Substitutions in a minibinder directed at a Knr4/Smi1-like domain

Target, a Knr4/Smi1-like domain-containing protein from Gammaproteobacteria (possibly one domain of it): MTTTTFSDIGSQLSKSDLAEIEKRLGFQLPDTLKVFYLQTNGGTPEPDHWIGDDDFEPIYVSGFLKMKDTSPGESSLEDTYQNGISKGFIPTHLLPFALDWGNNYICIDMTGKVFFLATDSWHDDLSMEDNVKKNTRLLCNTLDEFIDSLVSEDEAYG

Starting design, a 64-residue minibinder: DMTMDEVFELLRRVFRRLREGADPDEVIREVERLLEEERDPEVRERLEYLLKYIKRYRDRLRRQ

Here is the predicted structure of the unmutated complex.
């Protein structure tokens, strides 16, 4: 399998839908994210694991967040960002677009770089800046690279 | 039956316990007991993955 596919995708988005979300958030979404979401509104990737050249465990990507209309019990991408900002778990320059199996964030910055933000090791006695510094790592320089580099569980642990 | 929030709290507790030196076999048995009673497919998927995760972690420890 050389191409990542998505299941359980959200409703088709229009350019006006994205503009309304940008107005709500107060900034423009990265262009690469908009291109992707106009084709595919979130969903579950197949294959669904990411591995790097480091000693970290593979990342099991449980899903890409949907924009706009979501199923009951799901948070939209825009709600996830705003709630994360409100609660102090997300720095303003990182936009979560996917979750791992433990609900850690996979984020994109305004230049299109993709980061993992681990919330499962968050320390209440540290500042957000210190927690972010400690718990954020670069995965890929572009969204397309991240998506195209996903592998199966067997490949990740093989 | 667990909610997904309870699953995520379990994951955090398991990771902490393993980092603190808990016996992986004891943790495995606890997760297995939870899985025996769980019927929600999404929760079951997470617990099954968790079991694989702990077993992989145990195997790494034994190689040291």
């Amino acid at each position: 399998m050389t191409t990542t596919t998505f299941s359980d995708i959200g409703s088709q988005l229009s350019k006006s839908d994205l503009a309304e979300i940008e107005k709500r958030l107060g900034f423009q979404l990265p262009d690469t994210l908009k291109v992707f979401y106009l084709q595919t509104n979130g969903g579950t990737p197949e294959p669904d694991h990411w591995i790097g050249d480091d000693d970290f465990e593979p990342i099991y990507v449980s899903g890409f967040l949907k924009m706009k209309d979501t199923s009951p019990g799901e948070s939209s991408l825009e709600d996830t960002y705003q709630n994360g900002i409100s609660k102090g778990f997300i720095p303003t320059h990182l936009l979560p677009f996917a979750l791992d199996w433990g609900n850690n964030y996979i984020c994109i910055d305004m230049t299109g770089k993709v980061f993992f933000l681990a919330t499962d090791s968050w320390h209440d006695d540290l500042s957000m800046e210190d927690n972010v510094k400690k718990n954020t790592r670069l995965l890929c320089n572009t969204l397309d690279e991240f998506i195209d580099s996903l592998v199966s569980e067997d490949e990740a642990y093989g | 039956d667990m909610t997904m929030d309870e699953v995520f709290e379990l994951l955090r507790r398991v990771f902490r316990r393993l980092r603190e030196g808990a016996d992986p076999d004891e943790v495995i048995r606890e997760v297995e007991r939870l899985l025996e009673e769980e019927r929600d497919p999404e929760v079951r998927e997470r617990l099954e993955y968790l079991l694989k995760y702990i077993k992989r972690y145990r195997d790494r420890l034994r190689r040291q």

The site centres on a target loop bearing Trp101 and Gly102, next to Asn103. From binder helix 1, Phe8 lies against target Gly102 and Asn103, Leu11 against Trp101, Arg12 against Asp120, and Phe15 against Trp101 and Asp120. From binder helix 3, Arg46, Tyr49, Leu50 and Tyr53 also meet target Trp101, and this helix reaches target His49, Glu57, Tyr60, Glu153 and Tyr157 as well.

All structures and binding outcomes here are predictions, untested by experiment. Each mutant is made from, and compared with, the working design, the best sequence so far, which is initially the starting design. Substitutions always refer to the binder.

Mutant 1. Arg56Val replaces a helix 3 arginine that forms a salt bridge with target Glu153 and rests against Tyr157. The binder bearing it is predicted to underperform the working design by a wide margin, and the substitution is dropped. No reliable bound arrangement emerges. Valine is short and uncharged, so it probably can neither pair with the glutamate nor reach the tyrosine.

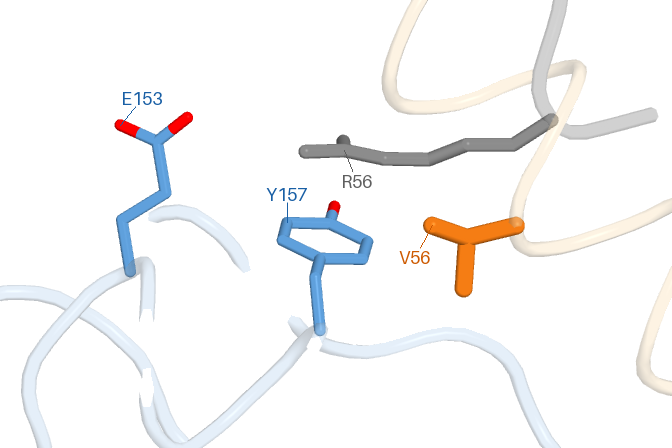
Arg56Val beside target Glu153 and Tyr157, with the old side chain in gray, the new one in orange and target residues in blue. Dashes in these pictures mark polar contacts in a single prediction; the text goes by what most predictions agree on, which may be fewer bonds.

Mutant 2. Arg19Phe changes a helix 1 residue that only grazes target Ser121. The mutant is predicted to associate far less readily than the working design and is set aside. Its position on the target becomes uncertain, an effect that so slight an original contact does not explain.

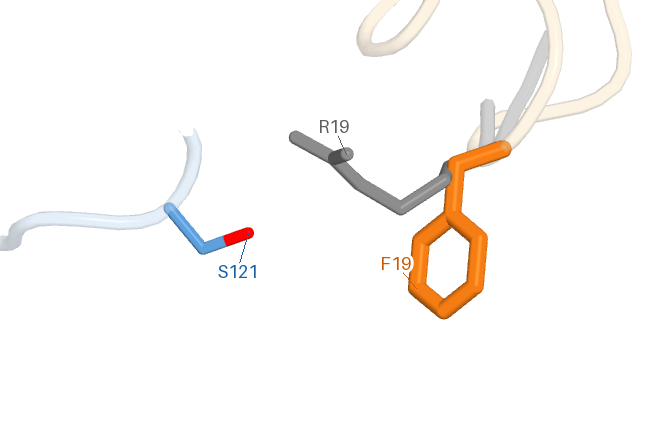
Arg19Phe near target Ser121, with the mutant superposed on the working design.

Mutant 3. Glu45Phe replaces a helix 3 glutamate that hydrogen-bonds to target Tyr60. Predicted binding resembles that of the working design, which keeps Glu45. The new ring lies against the same tyrosine, so nonpolar contact may roughly compensate for the lost hydrogen bond.

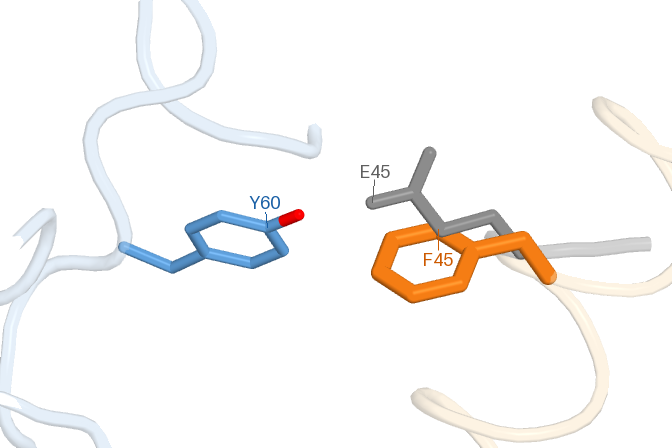
Glu45Phe beside target Tyr60.

Mutant 4. Phe8Arg and Leu11Ala together alter helix 1, where the phenylalanine covers target Gly102 and Asn103 and the leucine touches Trp101. Judged against the working design, the pair confers greatly diminished predicted binding, and neither is kept. The binder cannot be placed with confidence. Putting a charge against the loop and removing nonpolar bulk beside the tryptophan could each be costly, but their effects cannot be separated.

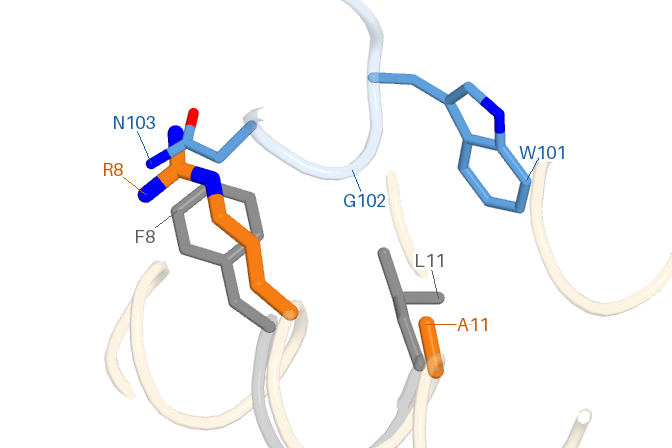
Phe8Arg and Leu11Ala near target Trp101, Gly102 and Asn103, with the mutant superposed on the working design.

Mutant 5. Arg12Tyr replaces a helix 1 arginine in contact with target Asp120. Predicted affinity stands far below that of the working design, so Arg12 stays. The modelled complex is too uncertain to assign new contacts. Although the arginine makes no defined salt bridge, a flexible, positive side chain plausibly suits the neighbourhood of an aspartate better than a rigid, neutral ring.

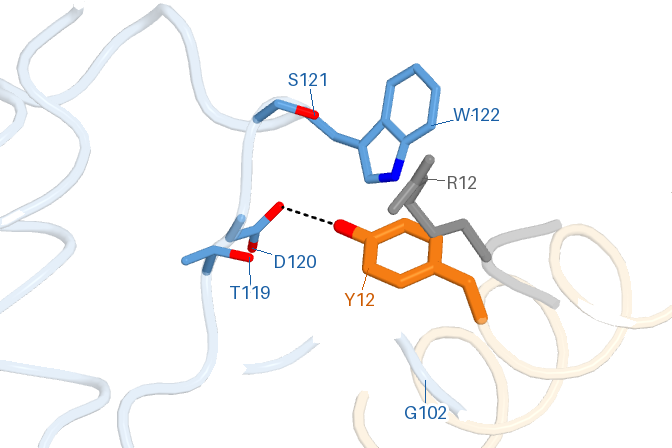
Arg12Tyr with target Gly102, Thr119, Asp120, Ser121 and Trp122.

Mutant 6. Phe15Lys replaces a helix 1 ring that lies against target Trp101 and Asp120. The binder bearing it is predicted to outperform the working design and takes its place. Lys15 makes only light contact with target Glu57, Trp101 and Asp120, so closer packing does not account for the gain. More likely, a positive charge complements the nearby carboxylates, which a phenyl ring cannot do.

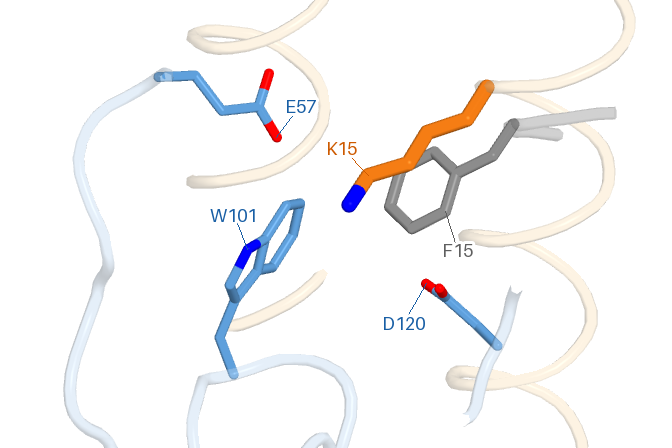
Phe15Lys with target Glu57, Trp101 and Asp120.

Mutant 7. Leu61Arg changes a residue near the end of helix 3 that has no persistent contact with the target. The mutant is expected to associate about as readily as the working design, and Leu61 is retained. The arginine finds no lasting partner either, which suggests that this position lies outside the interface.

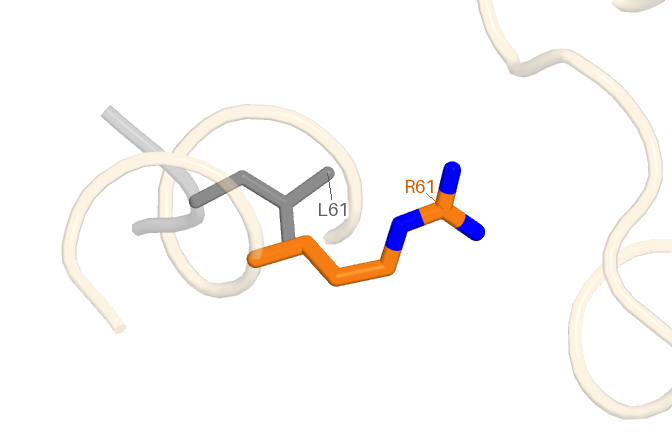
Leu61Arg, with no target residue near enough to be shown.

Mutant 8. Leu50Phe enlarges a helix 3 side chain that touches target Trp101. Predicted binding trails far behind that of the working design, which keeps Leu50. Phe50 still meets the tryptophan, but neighbouring binder Tyr49 loses its packing against target His49. The larger ring probably fits poorly and shifts the way helix 3 sits, so a substitution can preserve its own contact while disturbing another.

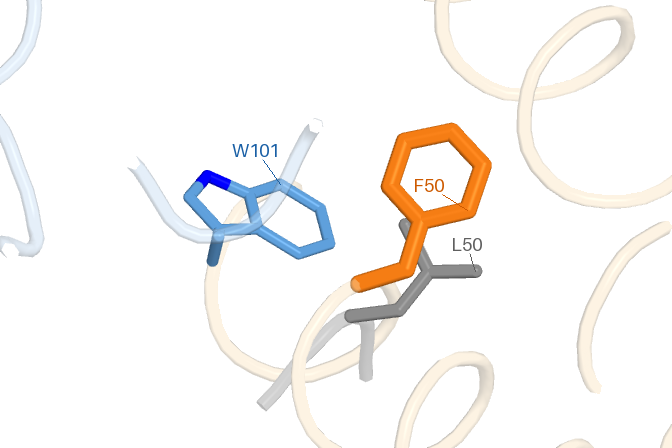
Leu50Phe beside target Trp101.

Mutant 9. Lys15Val is combined with Tyr49Met. The lysine brushes target Glu57, Trp101 and Asp120, while the helix 3 tyrosine hydrogen-bonds to target His49 and nestles among His49, Tyr60, Trp101 and Glu153. Judged against the working design, the pair confers much weaker predicted binding and is discarded. No well-defined complex results. Loss of the positive charge, of the hydrogen-bonding ring, or of both may be responsible.

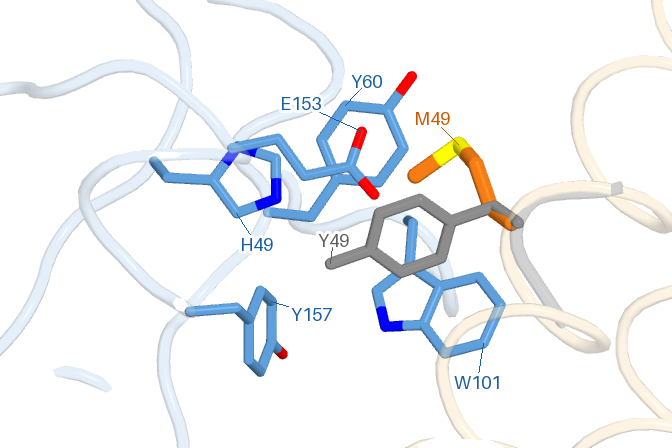
Tyr49Met near target His49, Tyr60, Trp101, Glu153 and Tyr157, with the mutant superposed on the working design.

Mutant 10. Leu11Gln and Tyr49Ala change residues that approach target Trp101 from different helices, the tyrosine also engaging target His49, Tyr60 and Glu153. Computed affinity falls far below that of the working design, and neither substitution is carried forward. The binder has no dependable placement. Glutamine makes a nonpolar contact polar and alanine removes the whole ring, and either could undermine the enclosure of the tryptophan.

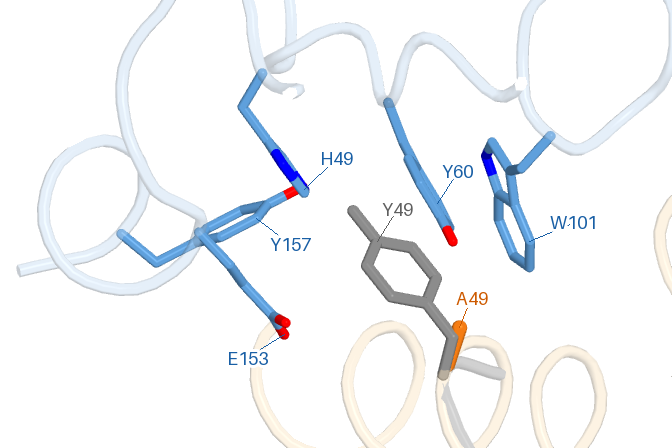
Tyr49Ala near target His49, Tyr60, Trp101, Glu153 and Tyr157, with the mutant superposed on the working design.

Mutant 11. Phe8Leu replaces the ring over target Gly102 and Asn103 with a smaller aliphatic group. The binder bearing it is predicted to underperform the working design, so Phe8 stays. Leu8 touches the same target residues. Glycine leaves the loop backbone accessible, and a flat ring probably covers that surface better than a branched side chain does.

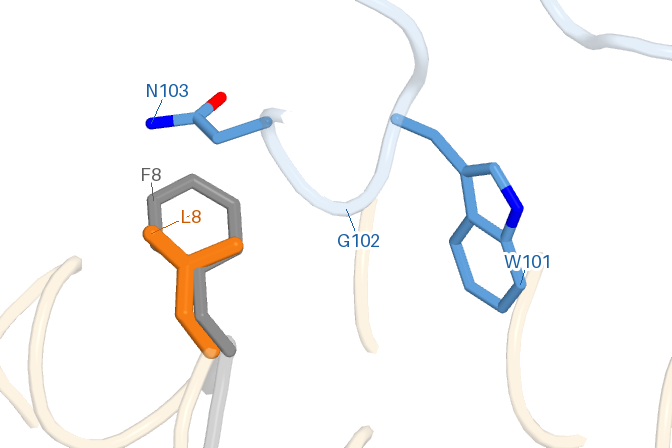
Phe8Leu with target Trp101, Gly102 and Asn103.

Mutant 12. Tyr49Phe removes only the hydroxyl from the tyrosine that hydrogen-bonds to target His49 and contacts Tyr60, Trp101 and Glu153. The mutant is predicted to associate far less readily than the working design and is not kept. Although the ring remains, the mode of binding becomes uncertain. This points to the hydroxyl, probably through its bond to the histidine, as a major part of what binder Tyr49 contributes.

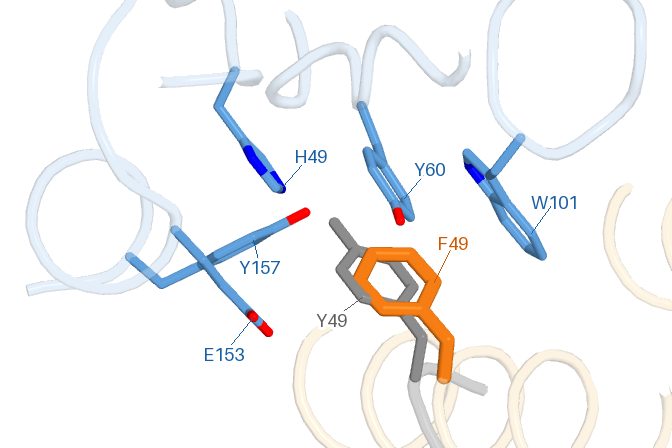
Tyr49Phe with target His49, Tyr60, Trp101, Glu153 and Tyr157.

Mutant 13. Leu11Arg and Glu45Ile replace the leucine beside target Trp101 and the glutamate that touches and hydrogen-bonds to target Tyr60. Modelled binding falls far short of that of the working design, and both are dropped. New contacts cannot be assigned reliably. Since position 45 tolerates phenylalanine, a long, charged residue at position 11 is the likelier cause, though neither substitution is tested alone.

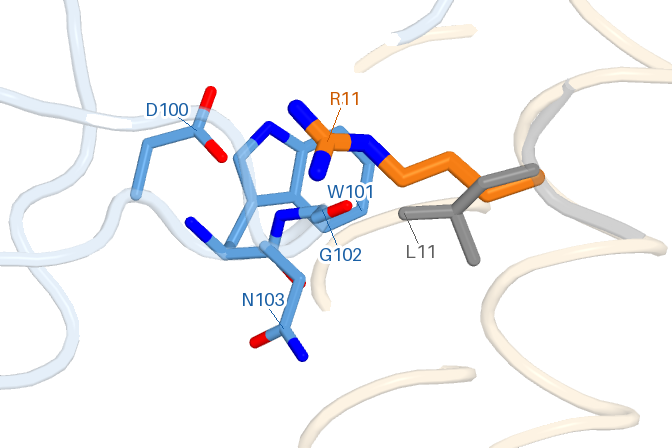
Leu11Arg near target Asp100, Trp101, Gly102 and Asn103, with the mutant superposed on the working design.

Mutant 14. Phe8Tyr and Lys52Arg alter the ring over target Gly102 and Asn103 and a helix 3 lysine that forms a salt bridge with target Glu153. Judged against the working design, the pair confers improved predicted binding, and both are carried forward. Tyr8 preserves the contacts of the phenylalanine, while Arg52 keeps the salt bridge and also presses against the glutamate. The broad guanidinium group may engage that residue more fully, and the hydroxyl may suit the polar edge of the loop, but the gain cannot be assigned to either.

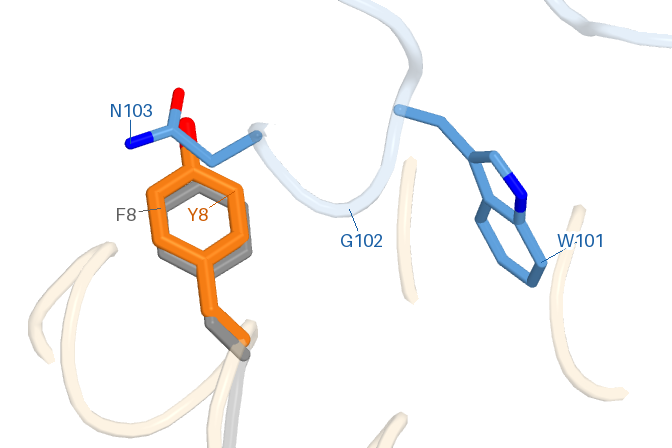
Phe8Tyr with target Trp101, Gly102 and Asn103.

Mutant 15. Tyr49Val puts a short, branched residue in place of the tyrosine that bonds to target His49 and lies against Tyr60, Trp101 and Glu153. Predicted affinity stands far below that of the working design, and Tyr49 remains. No trustworthy bound structure is obtained. Like the other replacements at this position, valine cannot present a hydroxyl at the end of a ring, which appears to be what the site requires.

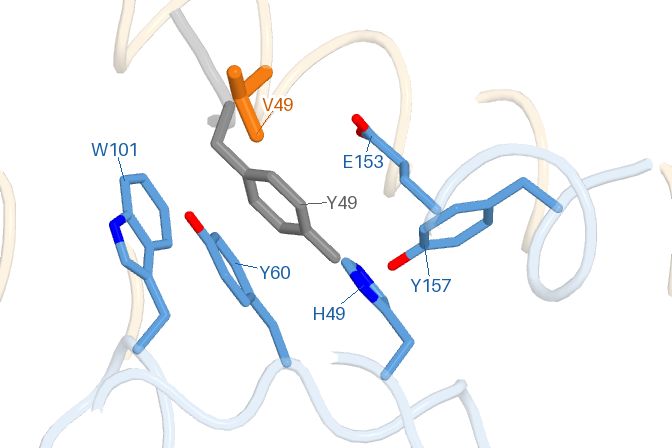
Tyr49Val with target His49, Tyr60, Trp101, Glu153 and Tyr157.

Mutant 16. Leu11Ile exchanges the leucine touching target Trp101 for its isomer. The binder bearing it is predicted to outperform the working design, and the substitution is adopted. Ile11 keeps the tryptophan contact and also meets target Gly102. Branching closer to the backbone probably fits the same nonpolar volume more snugly against the loop.

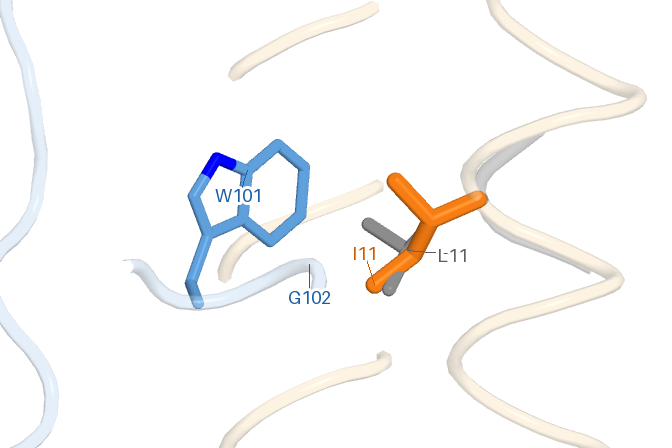
Leu11Ile beside target Trp101 and Gly102.

The best design overall carries Phe8Tyr, Leu11Ile, Phe15Lys and Lys52Arg. It is predicted to bind far better than the starting design, and its interface is modelled with confidence. In this complex, binder Lys15 forms salt bridges with target Glu57 and Asp120, consistent with an electrostatic reading of mutant 6.

Final design: DMTMDEVYELIRRVKRRLREGADPDEVIREVERLLEEERDPEVRERLEYLLRYIKRYRDRLRRQ

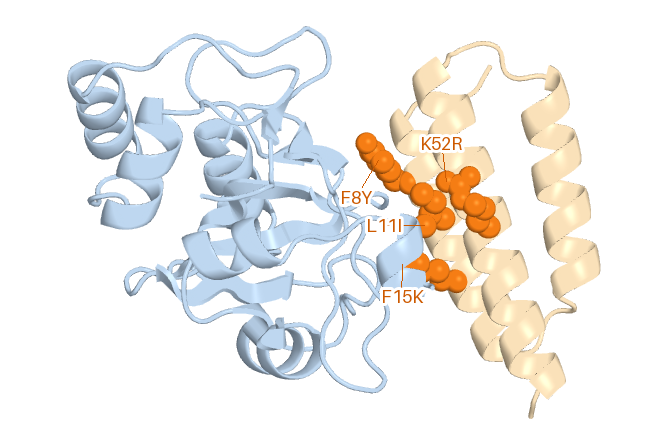
The whole final complex, with the target in pale blue, the binder in pale orange and the side chains that differ from the starting design as orange spheres.

The predictions favor a binder that closely surrounds target Trp101 and the adjoining loop. On helix 1, this means an aromatic ring at position 8 and a medium-sized nonpolar residue at position 11, with isoleucine preferred to leucine. On helix 3, it means leucine at position 50 and, most consistently, tyrosine at position 49, hydrogen-bonded to target His49. Binder Arg46, which bonds to the backbone of target Trp101, and binder Tyr53, which touches that tryptophan and bonds to target Glu57, complete the enclosure, although neither is varied here.

Around this core, the predictions favor positive side chains facing the target's acidic residues: lysine at binder position 15 for Glu57 and Asp120, arginine at 12 near Asp120, and arginines at 52 and 56 for Glu153. Binder position 45 accepts glutamate or phenylalanine, and position 61 leucine or arginine. The predictions argue against removing the hydroxyl of binder Tyr49, enlarging Leu50 to phenylalanine, or exchanging Arg12, Arg19 or Arg56 for aromatic or nonpolar residues. Small, polar or charged residues at binder position 11 also appear unfavorable, though that evidence comes only from paired substitutions.